# Editing an antibody against an EthD domain-containing protein

The target is an EthD domain-containing protein from Pseudomonadota: MIKVVTLLFKKPGLSKDEFRDYYENHHCQLGEKYLAPHALRYVRRYPILAGDGADDPEFDVMMEVWFENYHAMESAMGEMTTETAQAELSEDEEKLFDRDRTQSFIVDECESDLDVAEAQRDQEEL

The starting antibody Fv, with heavy (HC) and light (LC) chains each numbered sequentially: VH: QVQLVESGGGVVRPGRSLRLSCAASGFTLKDDNMNWVRQAPGKGLEWVAYIRTNPSKTYYRDSVKGRFTISRDDSKNTLYLQMNSLRTEDTAVYYCARDINFDDDNRDSEDGTPVWGLGTTVTVSS VL: DIVMTQSPLSLSVTPGEPASISCRSSQSLQSYLRLNFLDWYLQKPGHSPQLLIYLATKRASGVPDRFSGSGSGTEYTLKISRVEAEDVGVYYCMQVLQFPYTFGQGTKLEIK

In silico complex, binder last:
Amino acid sequence: MIKVVTLLFKKPGLSKDEFRDYYENHHCQLGEKYLAPHALRYVRRYPILAGDGADDPEFDVMMEVWFENYHAMESAMGEMTTETAQAELSEDEEKLFDRDRTQSFIVDECESDLDVAEAQRDQEEL
Amino acid sequence: QVQLVESGGGVVRPGRSLRLSCAASGFTLKDDNMNWVRQAPGKGLEWVAYIRTNPSKTYYRDSVKGRFTISRDDSKNTLYLQMNSLRTEDTAVYYCARDINFDDDNRDSEDGTPVWGLGTTVTVSS
Amino acid sequence: DIVMTQSPLSLSVTPGEPASISCRSSQSLQSYLRLNFLDWYLQKPGHSPQLLIYLATKRASGVPDRFSGSGSGTEYTLKISRVEAEDVGVYYCMQVLQFPYTFGQGTKLEIK
Repeated sequence: MIKVVTLLFKKPGLSKDEFRDYYENHHCQLGEKYLAPHALRYVRRYPILAGDGADDPEFDVMMEVWFENYHAMESAMGEMTTETAQAELSEDEEKLFDRDRTQSFIVDECESDLDVAEAQRDQEEL
Repeated sequence: QVQLVESGGGVVRPGRSLRLSCAASGFTLKDDNMNWVRQAPGKGLEWVAYIRTNPSKTYYRDSVKGRFTISRDDSKNTLYLQMNSLRTEDTAVYYCARDINFDDDNRDSEDGTPVWGLGTTVTVSS
Repeated sequence: DIVMTQSPLSLSVTPGEPASISCRSSQSLQSYLRLNFLDWYLQKPGHSPQLLIYLATKRASGVPDRFSGSGSGTEYTLKISRVEAEDVGVYYCMQVLQFPYTFGQGTKLEIK
């Protein structure tokens, strides 16, 4: 499995509510159109920060897309380079994102086995 | 252990045909996208053709389109390049190559890394 | 077609010294997810090509950490922090964003 994480920044002049409403009600449908044949998951994660006076997060939404393998990711990305796809996507992206700040990366995921850790703690209490 | 072996190269006159074969061993061809890449004597690398795991999805460089046909026989674990109407500019070493195919299980191993054959020489001369 | 332009076309390096190879594309190699579909290959004398770097920055399995890739969009760089005798050969950048896939002209690296 390949998991791509993309940190996205709202276009200056949009409120956070305007950004989220447009993304969730309009732009994500374009993403779904092109990603659905290839992706296993397509998720947008909006930060919720605790505390008054806290700094704004460095990004406005974390987008996550999962693919079975490199071939699936390459197929999806290649399809989005067509003239038709670029015309649709560019129109919406100009309304929504500060594209110069976008950051994307494939993650190397390390997961703890919490069942094993819990069992080991119980053993030590004996 | 993962190996690609090309065959079917030779010396032919312009306008003739050749069929190149690429036998895969140590992996199952059906799960991989495949390339043909050529290199003219003393020249750089030139991509020729590509076939996806869906064998109806094929792509060619313009100079060979309509003359060359890439195909695969997954039951024989073999990739083919049918080259018709050969020209002197088709003279090259022809490599078959397995494309990148990594996931979270093989990212740090050679299993997802491209594999290239040793090449087979095609010479087109009068 | 996306044209890939490498610089320099040949490079002569004293062992232990750094080397740097540039690659420029005629259009952005970034996908919608902003990944850069640029690979680096080394072809050693008498051998088939081998992958060094993919997605502009990721070392392939078994590639020494003295090799690094950087860049985005239309400009990419391969760096070798300390050149060794085994690094001799021709280096190619390759775009794999869209068909037809295209290579740079190659950069021949020699030991002086």

All structures and binding changes described here are computed predictions, not measurements.

1. What does LC Y101S, in CDR-L3, do to the starting design? Prediction: the modelled interface deteriorates. The tyrosine hydrogen bonds to target E74, and serine probably holds its hydroxyl too close to the backbone to reach. The variant cannot be placed reliably on the target, so the starting design remains the reference, the best design so far.

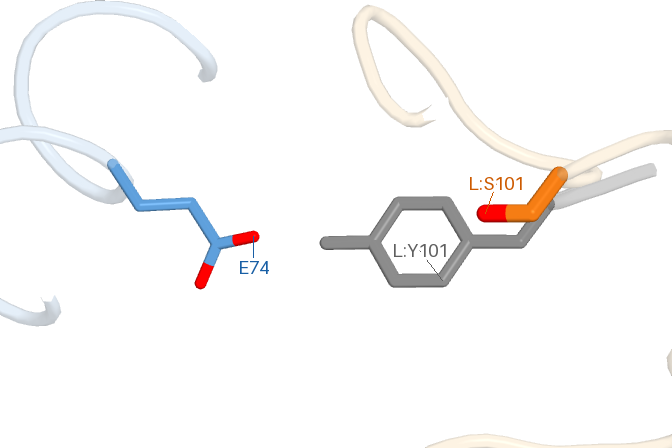
LC Y101S near target E74, with the old side chain in gray, the new one in orange and the target in blue. The close-ups each come from a single predicted structure, whose polar contacts are dashed; a bond that most other predictions lack is treated as absent in the text.

2. How does HC N101T fare in CDR-H3? Prediction: it scores below the reference. The asparagine rests against target H71, on a helix. Threonine branches next to the backbone and may fit this stretch of loop less well, though its placement is too uncertain to tell.

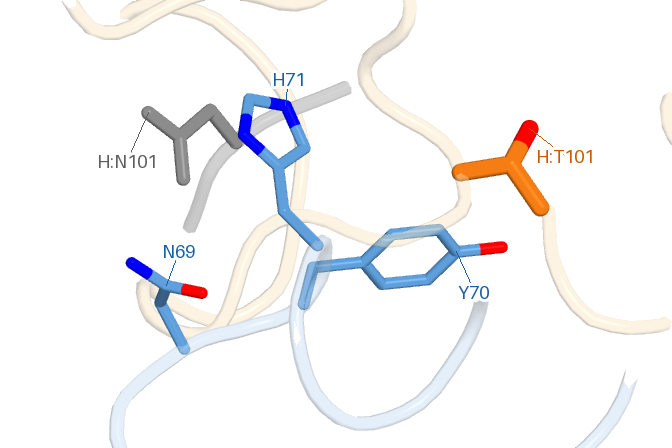
HC N101T, overlaid on the reference pose, with target N69, Y70 and H71.

3. What follows from HC R52K/F102W, in CDR-H2 and CDR-H3? Prediction: the modelled interface improves, and this variant becomes the reference. Lysine keeps arginine's hydrogen bond to target S75 but gives up the salt bridge to E74. Tryptophan preserves phenylalanine's packing against target I2 and Y70 and its backbone hydrogen bond with Y70, while also reaching I106. LC R34 gains contact with target S104. The larger ring's extra hydrophobic contact is a plausible cause, but this variant alone cannot separate the edits.

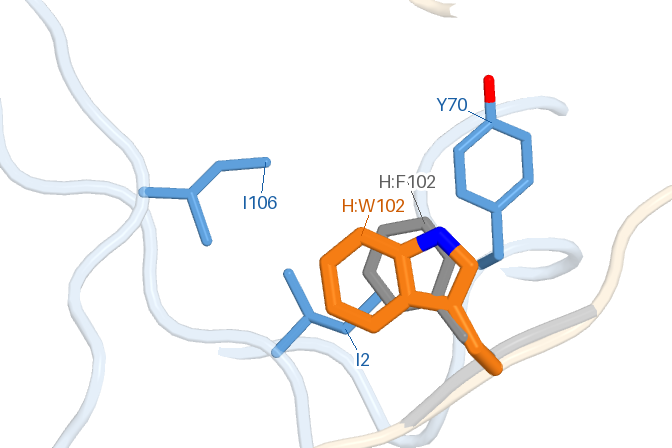
HC F102W with target I2, Y70 and I106.

4. What if HC D32Y puts an aromatic ring in CDR-H1? Prediction: the edit is computed to be favorable and is carried forward. Aspartate and tyrosine both only graze target H71, so the contacts do not explain the gain.

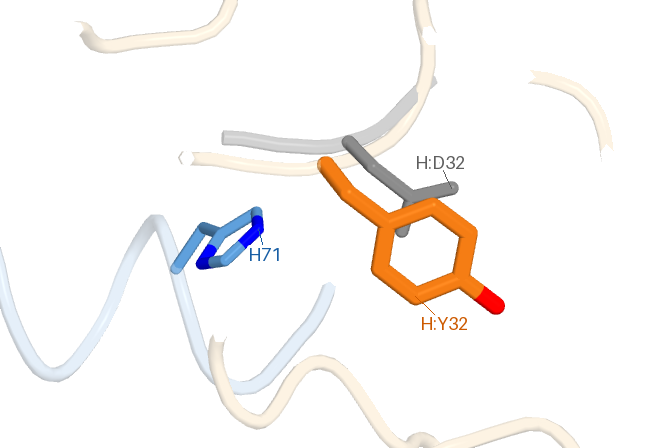
HC D32Y beside target H71.

5. How about HC D104W/LC F37L, in CDR-H3 and CDR-L1? Prediction: the pair scores far below the reference. HC D104 lies against target M1 and shares a backbone hydrogen bond with it, while LC F37 covers target M73, E74 and M77. The variant has no dependable binding geometry. Tryptophan may crowd the target's N-terminus, leucine may cover too little of the helix, or both.

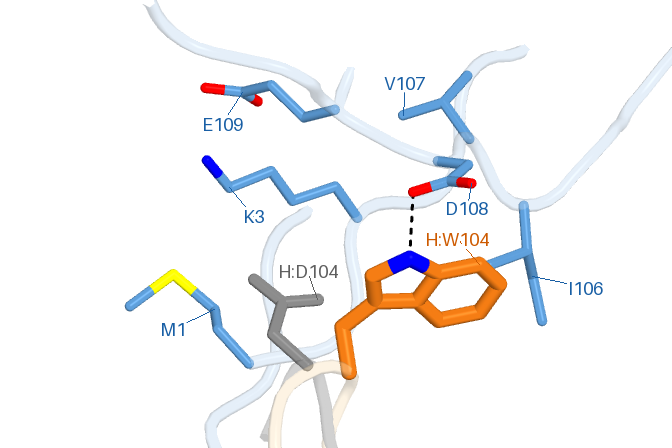
HC D104W with target M1, K3 and I106 through E109.

6. What happens when LC R34G removes a side chain from CDR-L1? Prediction: the modelled interface improves greatly, and the edit joins the reference. Arginine forms a salt bridge with target E93 and touches T102 and S104, but it also sits near the positive charge of target R99. Glycine only brushes R99, T102 and S104. Meanwhile LC Y32 gains packing against target H27, M63 and M77 and loses L89. Relieving the repulsion and letting the loop resettle may be worth more than the salt bridge.

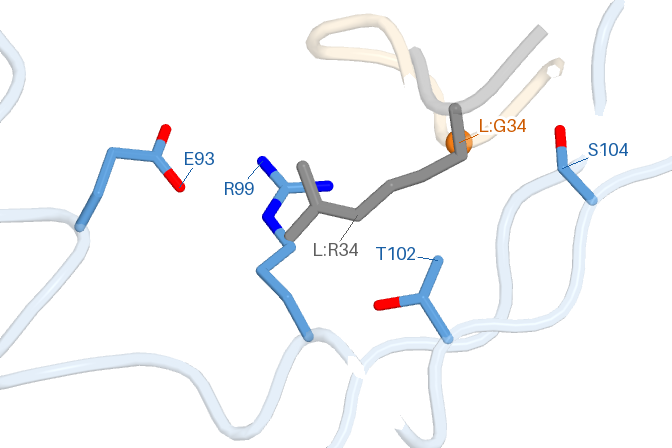
LC R34G with target E93, R99, T102 and S104.

7. Where does LC Y32A/L97N, in CDR-L1 and CDR-L3, lead? Prediction: the computed effect is strongly negative. LC Y32 nestles among target H27, M63, M77, M80 and E93, hydrogen bonding to H27 and, through its backbone, to R99. LC L97 leans on target T81. No trustworthy complex emerges for the variant. Losing the well-surrounded ring seems costly, but the polar replacement for leucine could also contribute.

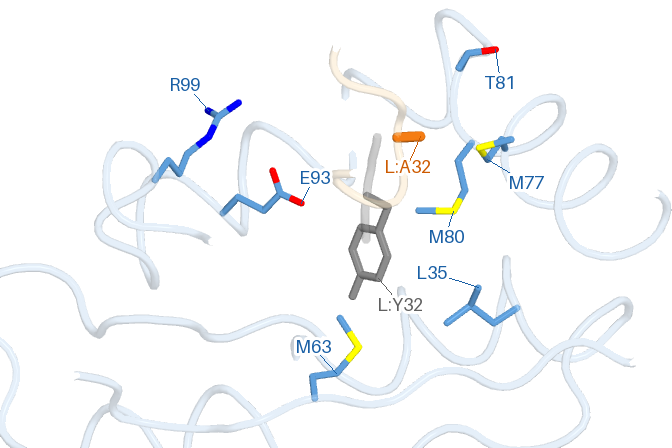
LC Y32A with surrounding target residues, including M63, M77, M80, E93 and R99.

8. Does HC K52R/D104E, which preserves both charges, make a difference? Prediction: it scores about level with the reference, which is kept. Arginine retains the hydrogen bond to target S75 and adds packing there. Glutamate keeps the packing and backbone pairing with target M1 but loses a second hydrogen bond. Elsewhere, LC Y101 gains a bond to target E74. Backbone pairing does not require a particular side chain, which may explain why the longer acid is tolerated.

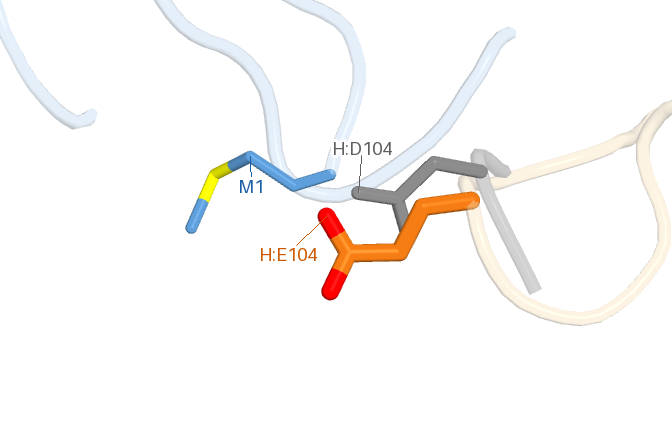
HC D104E beside target M1.

9. What comes of LC Y32F/F37L, both in CDR-L1? Prediction: the pair is expected to impair binding severely. Without its hydroxyl, the LC 32 ring loses the hydrogen bond to target H27. It keeps M63 and M80 but otherwise meets new target neighbors: G31, L35, Y42 and L89. Leucine at LC 37 retains only target M77, dropping M73 and E74. HC N33 also loses its hold on target H71, despite new contacts elsewhere. The hydroxyl may position the ring, but LC F37L has now appeared in two poor variants and could be responsible too.

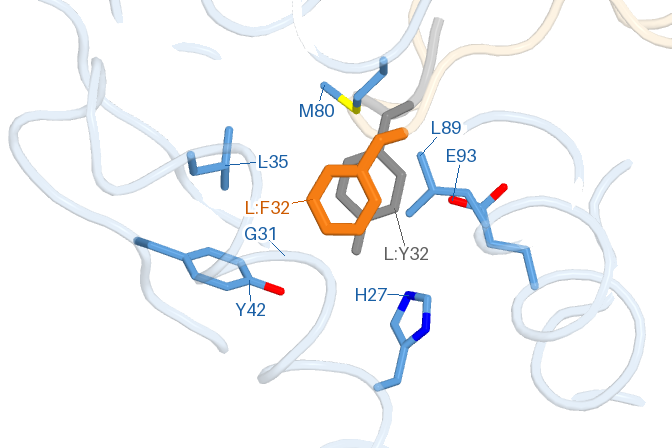
LC Y32F with target H27, G31, L35, Y42, M80, L89 and E93.

10. What is the effect of HC D31H in CDR-H1? Prediction: the modelled interface is essentially unchanged, and the edit is not adopted. Either residue makes only glancing contact with target H71, consistent with a peripheral position.

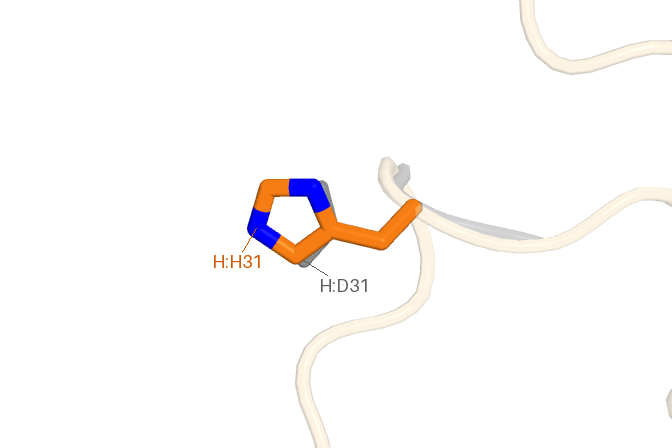
HC D31H, with no target residue near enough to be drawn.

11. How does CDR-L1 respond to LC Q30D? Prediction: the edit is computed to be highly unfavorable. Glutamine hydrogen bonds to the backbone of target R99, whereas aspartate finds no lasting partner. LC Y32 also loses its backbone bond to target R99 and its contact with M63, although it picks up L89 and LC Y101 bonds to target E74. Aspartate is shorter and lacks the amide donor, so the edit probably removes a tether that positions the loop.

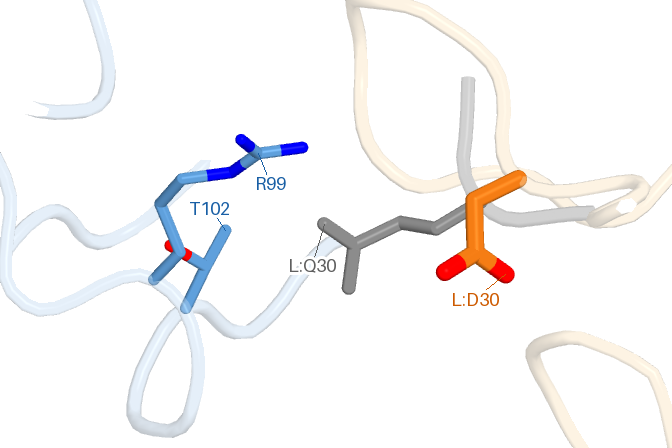
LC Q30D with target R99 and T102.

12. What does HC K52R do on its own? Prediction: the computed effect is neutral, so lysine stays. Both residues hydrogen bond to target S75, and arginine's added packing there brings no evident benefit. Since reversing this edit matters so little, HC F102W is the likelier source of the gain in variant 3, though the design has changed since then.

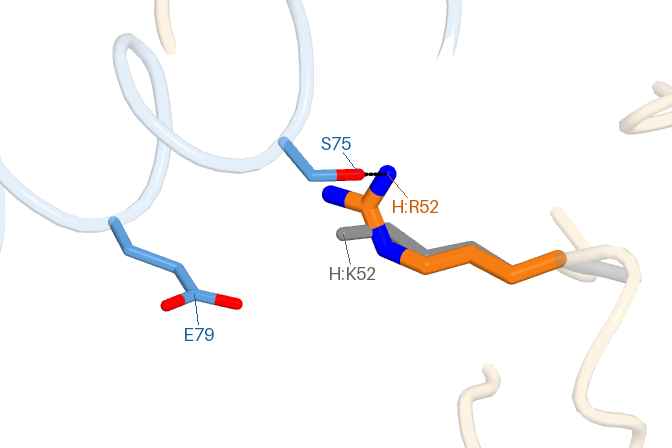
HC K52R with target S75 and E79.

13. What about LC V96N/L97Y, at neighboring positions in CDR-L3? Prediction: the modelled interface deteriorates sharply. Valine scarcely meets target E74, and leucine sits against target T81. The variant's binding arrangement is unresolved. A polar amide and a bulkier ring might disturb the loop's fit, but neither can be singled out.

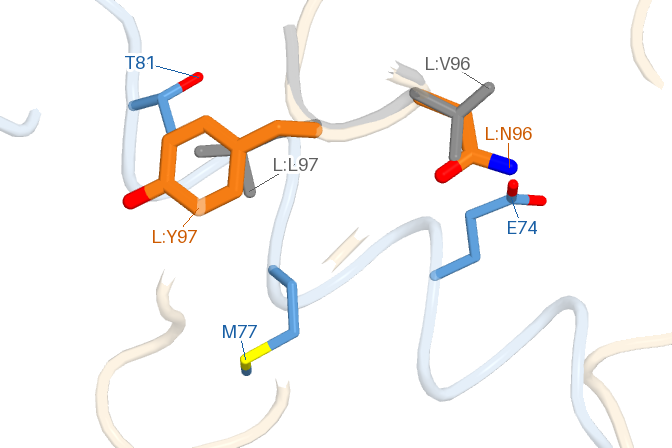
LC V96N/L97Y, overlaid on the reference pose, with target E74, M77 and T81.

14. How does HC W102Y, another aromatic in CDR-H3, compare? Prediction: it scores far below the reference. Tryptophan spans target I2, Y70 and I106, while the tyrosine variant yields no reliable placement. Size alone is an unlikely explanation, because phenylalanine fits here in the starting design. Tyrosine's hydroxyl may be poorly accommodated in this largely hydrophobic patch.

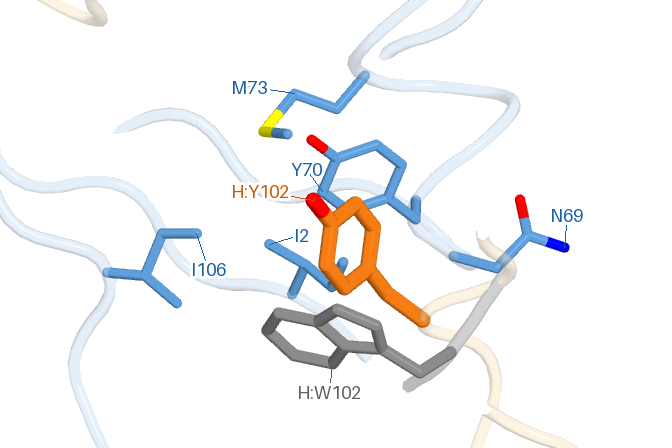
HC W102Y, overlaid on the reference pose, with target I2, N69, Y70, M73 and I106.

15. What if HC Y32R brings a positive charge to CDR-H1? Prediction: the computed effect is negative. Tyrosine's faint contact with target H71 gives way to no stable contact at all. Neighboring HC N33 loses its hydrogen bonds and packing with H71 and bonds to target E74 instead. HC W102 gains target M73, but HC D108 approaches the like-charged target D108. With tyrosine outscoring both aspartate and arginine, it may help indirectly by positioning its loop.

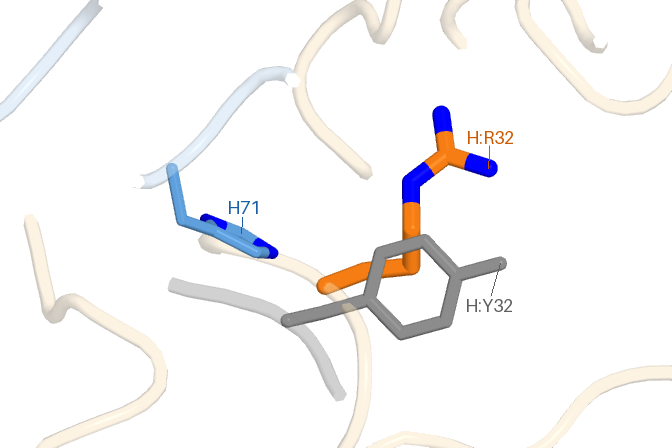
HC Y32R beside target H71.

16. What results from combining edits in CDR-L1 and CDR-L3 as LC Q30D/L97N? Prediction: the pair is expected to impair binding greatly. Asparagine still touches target T81, as leucine does, but aspartate again forfeits the bond to the target R99 backbone. LC Y32 loses its own bond to R99 and its packing against target H27 and M77, and a few new contacts do not compensate. LC Q30D alone causes a large drop, so the effect of LC L97N remains unclear.

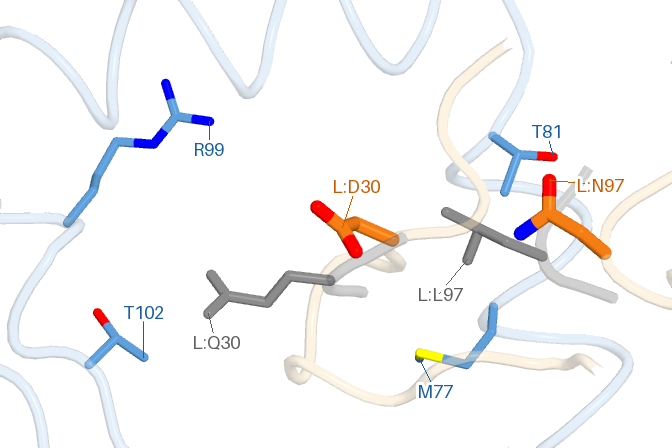
LC Q30D/L97N with target M77, T81, R99 and T102.

The best design carries HC D32Y/R52K/F102W and LC R34G. It scores far above the starting design, and its interface is modelled with confidence.

Final sequence: VH: QVQLVESGGGVVRPGRSLRLSCAASGFTLKDYNMNWVRQAPGKGLEWVAYIKTNPSKTYYRDSVKGRFTISRDDSKNTLYLQMNSLRTEDTAVYYCARDINWDDDNRDSEDGTPVWGLGTTVTVSS VL: DIVMTQSPLSLSVTPGEPASISCRSSQSLQSYLGLNFLDWYLQKPGHSPQLLIYLATKRASGVPDRFSGSGSGTEYTLKISRVEAEDVGVYYCMQVLQFPYTFGQGTKLEIK

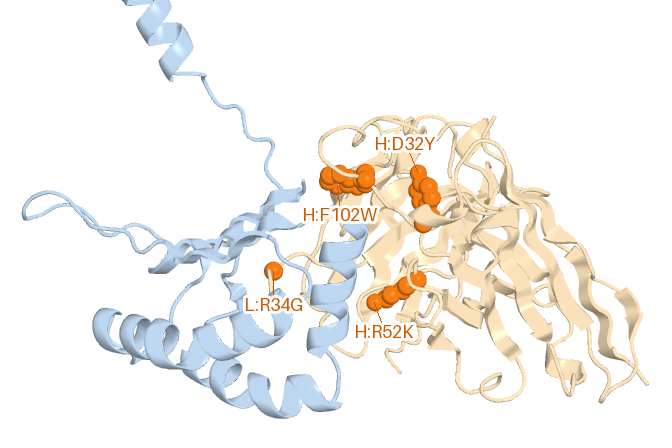
The final complex, with the target in pale blue, the binder in pale orange and side chains that differ from the start as orange spheres.

Against this target, the predictions favor an interface carried by CDR-L1 and CDR-H3. In CDR-L1, that means glutamine at LC 30 to bond with the target R99 backbone, and glycine in preference to arginine at LC 34. The best design also keeps tyrosine at LC 32 to reach target H27 and phenylalanine at LC 37 over target M73 and M77, though these are only edited in pairs. Leucines at LC 33 and 35, never varied, cover the hydrophobic strand surface around target V4.

On the heavy chain, the predictions favor tryptophan at HC 102 for the patch formed by target I2, Y70 and I106, asparagine at HC 101 against target H71, and tyrosine at HC 32. There is latitude for lysine or arginine at HC 52, aspartate or histidine at HC 31, and apparently either acid at HC 104.

They disfavor aspartate at LC 30, serine at LC 101, threonine at HC 101, tyrosine at HC 102 and either charged residue tried at HC 32. Paired edits also suggest caution about shrinking the CDR-L1 aromatics, adding a bulky ring at HC 104 or replacing the aliphatic residues at LC 96 and 97.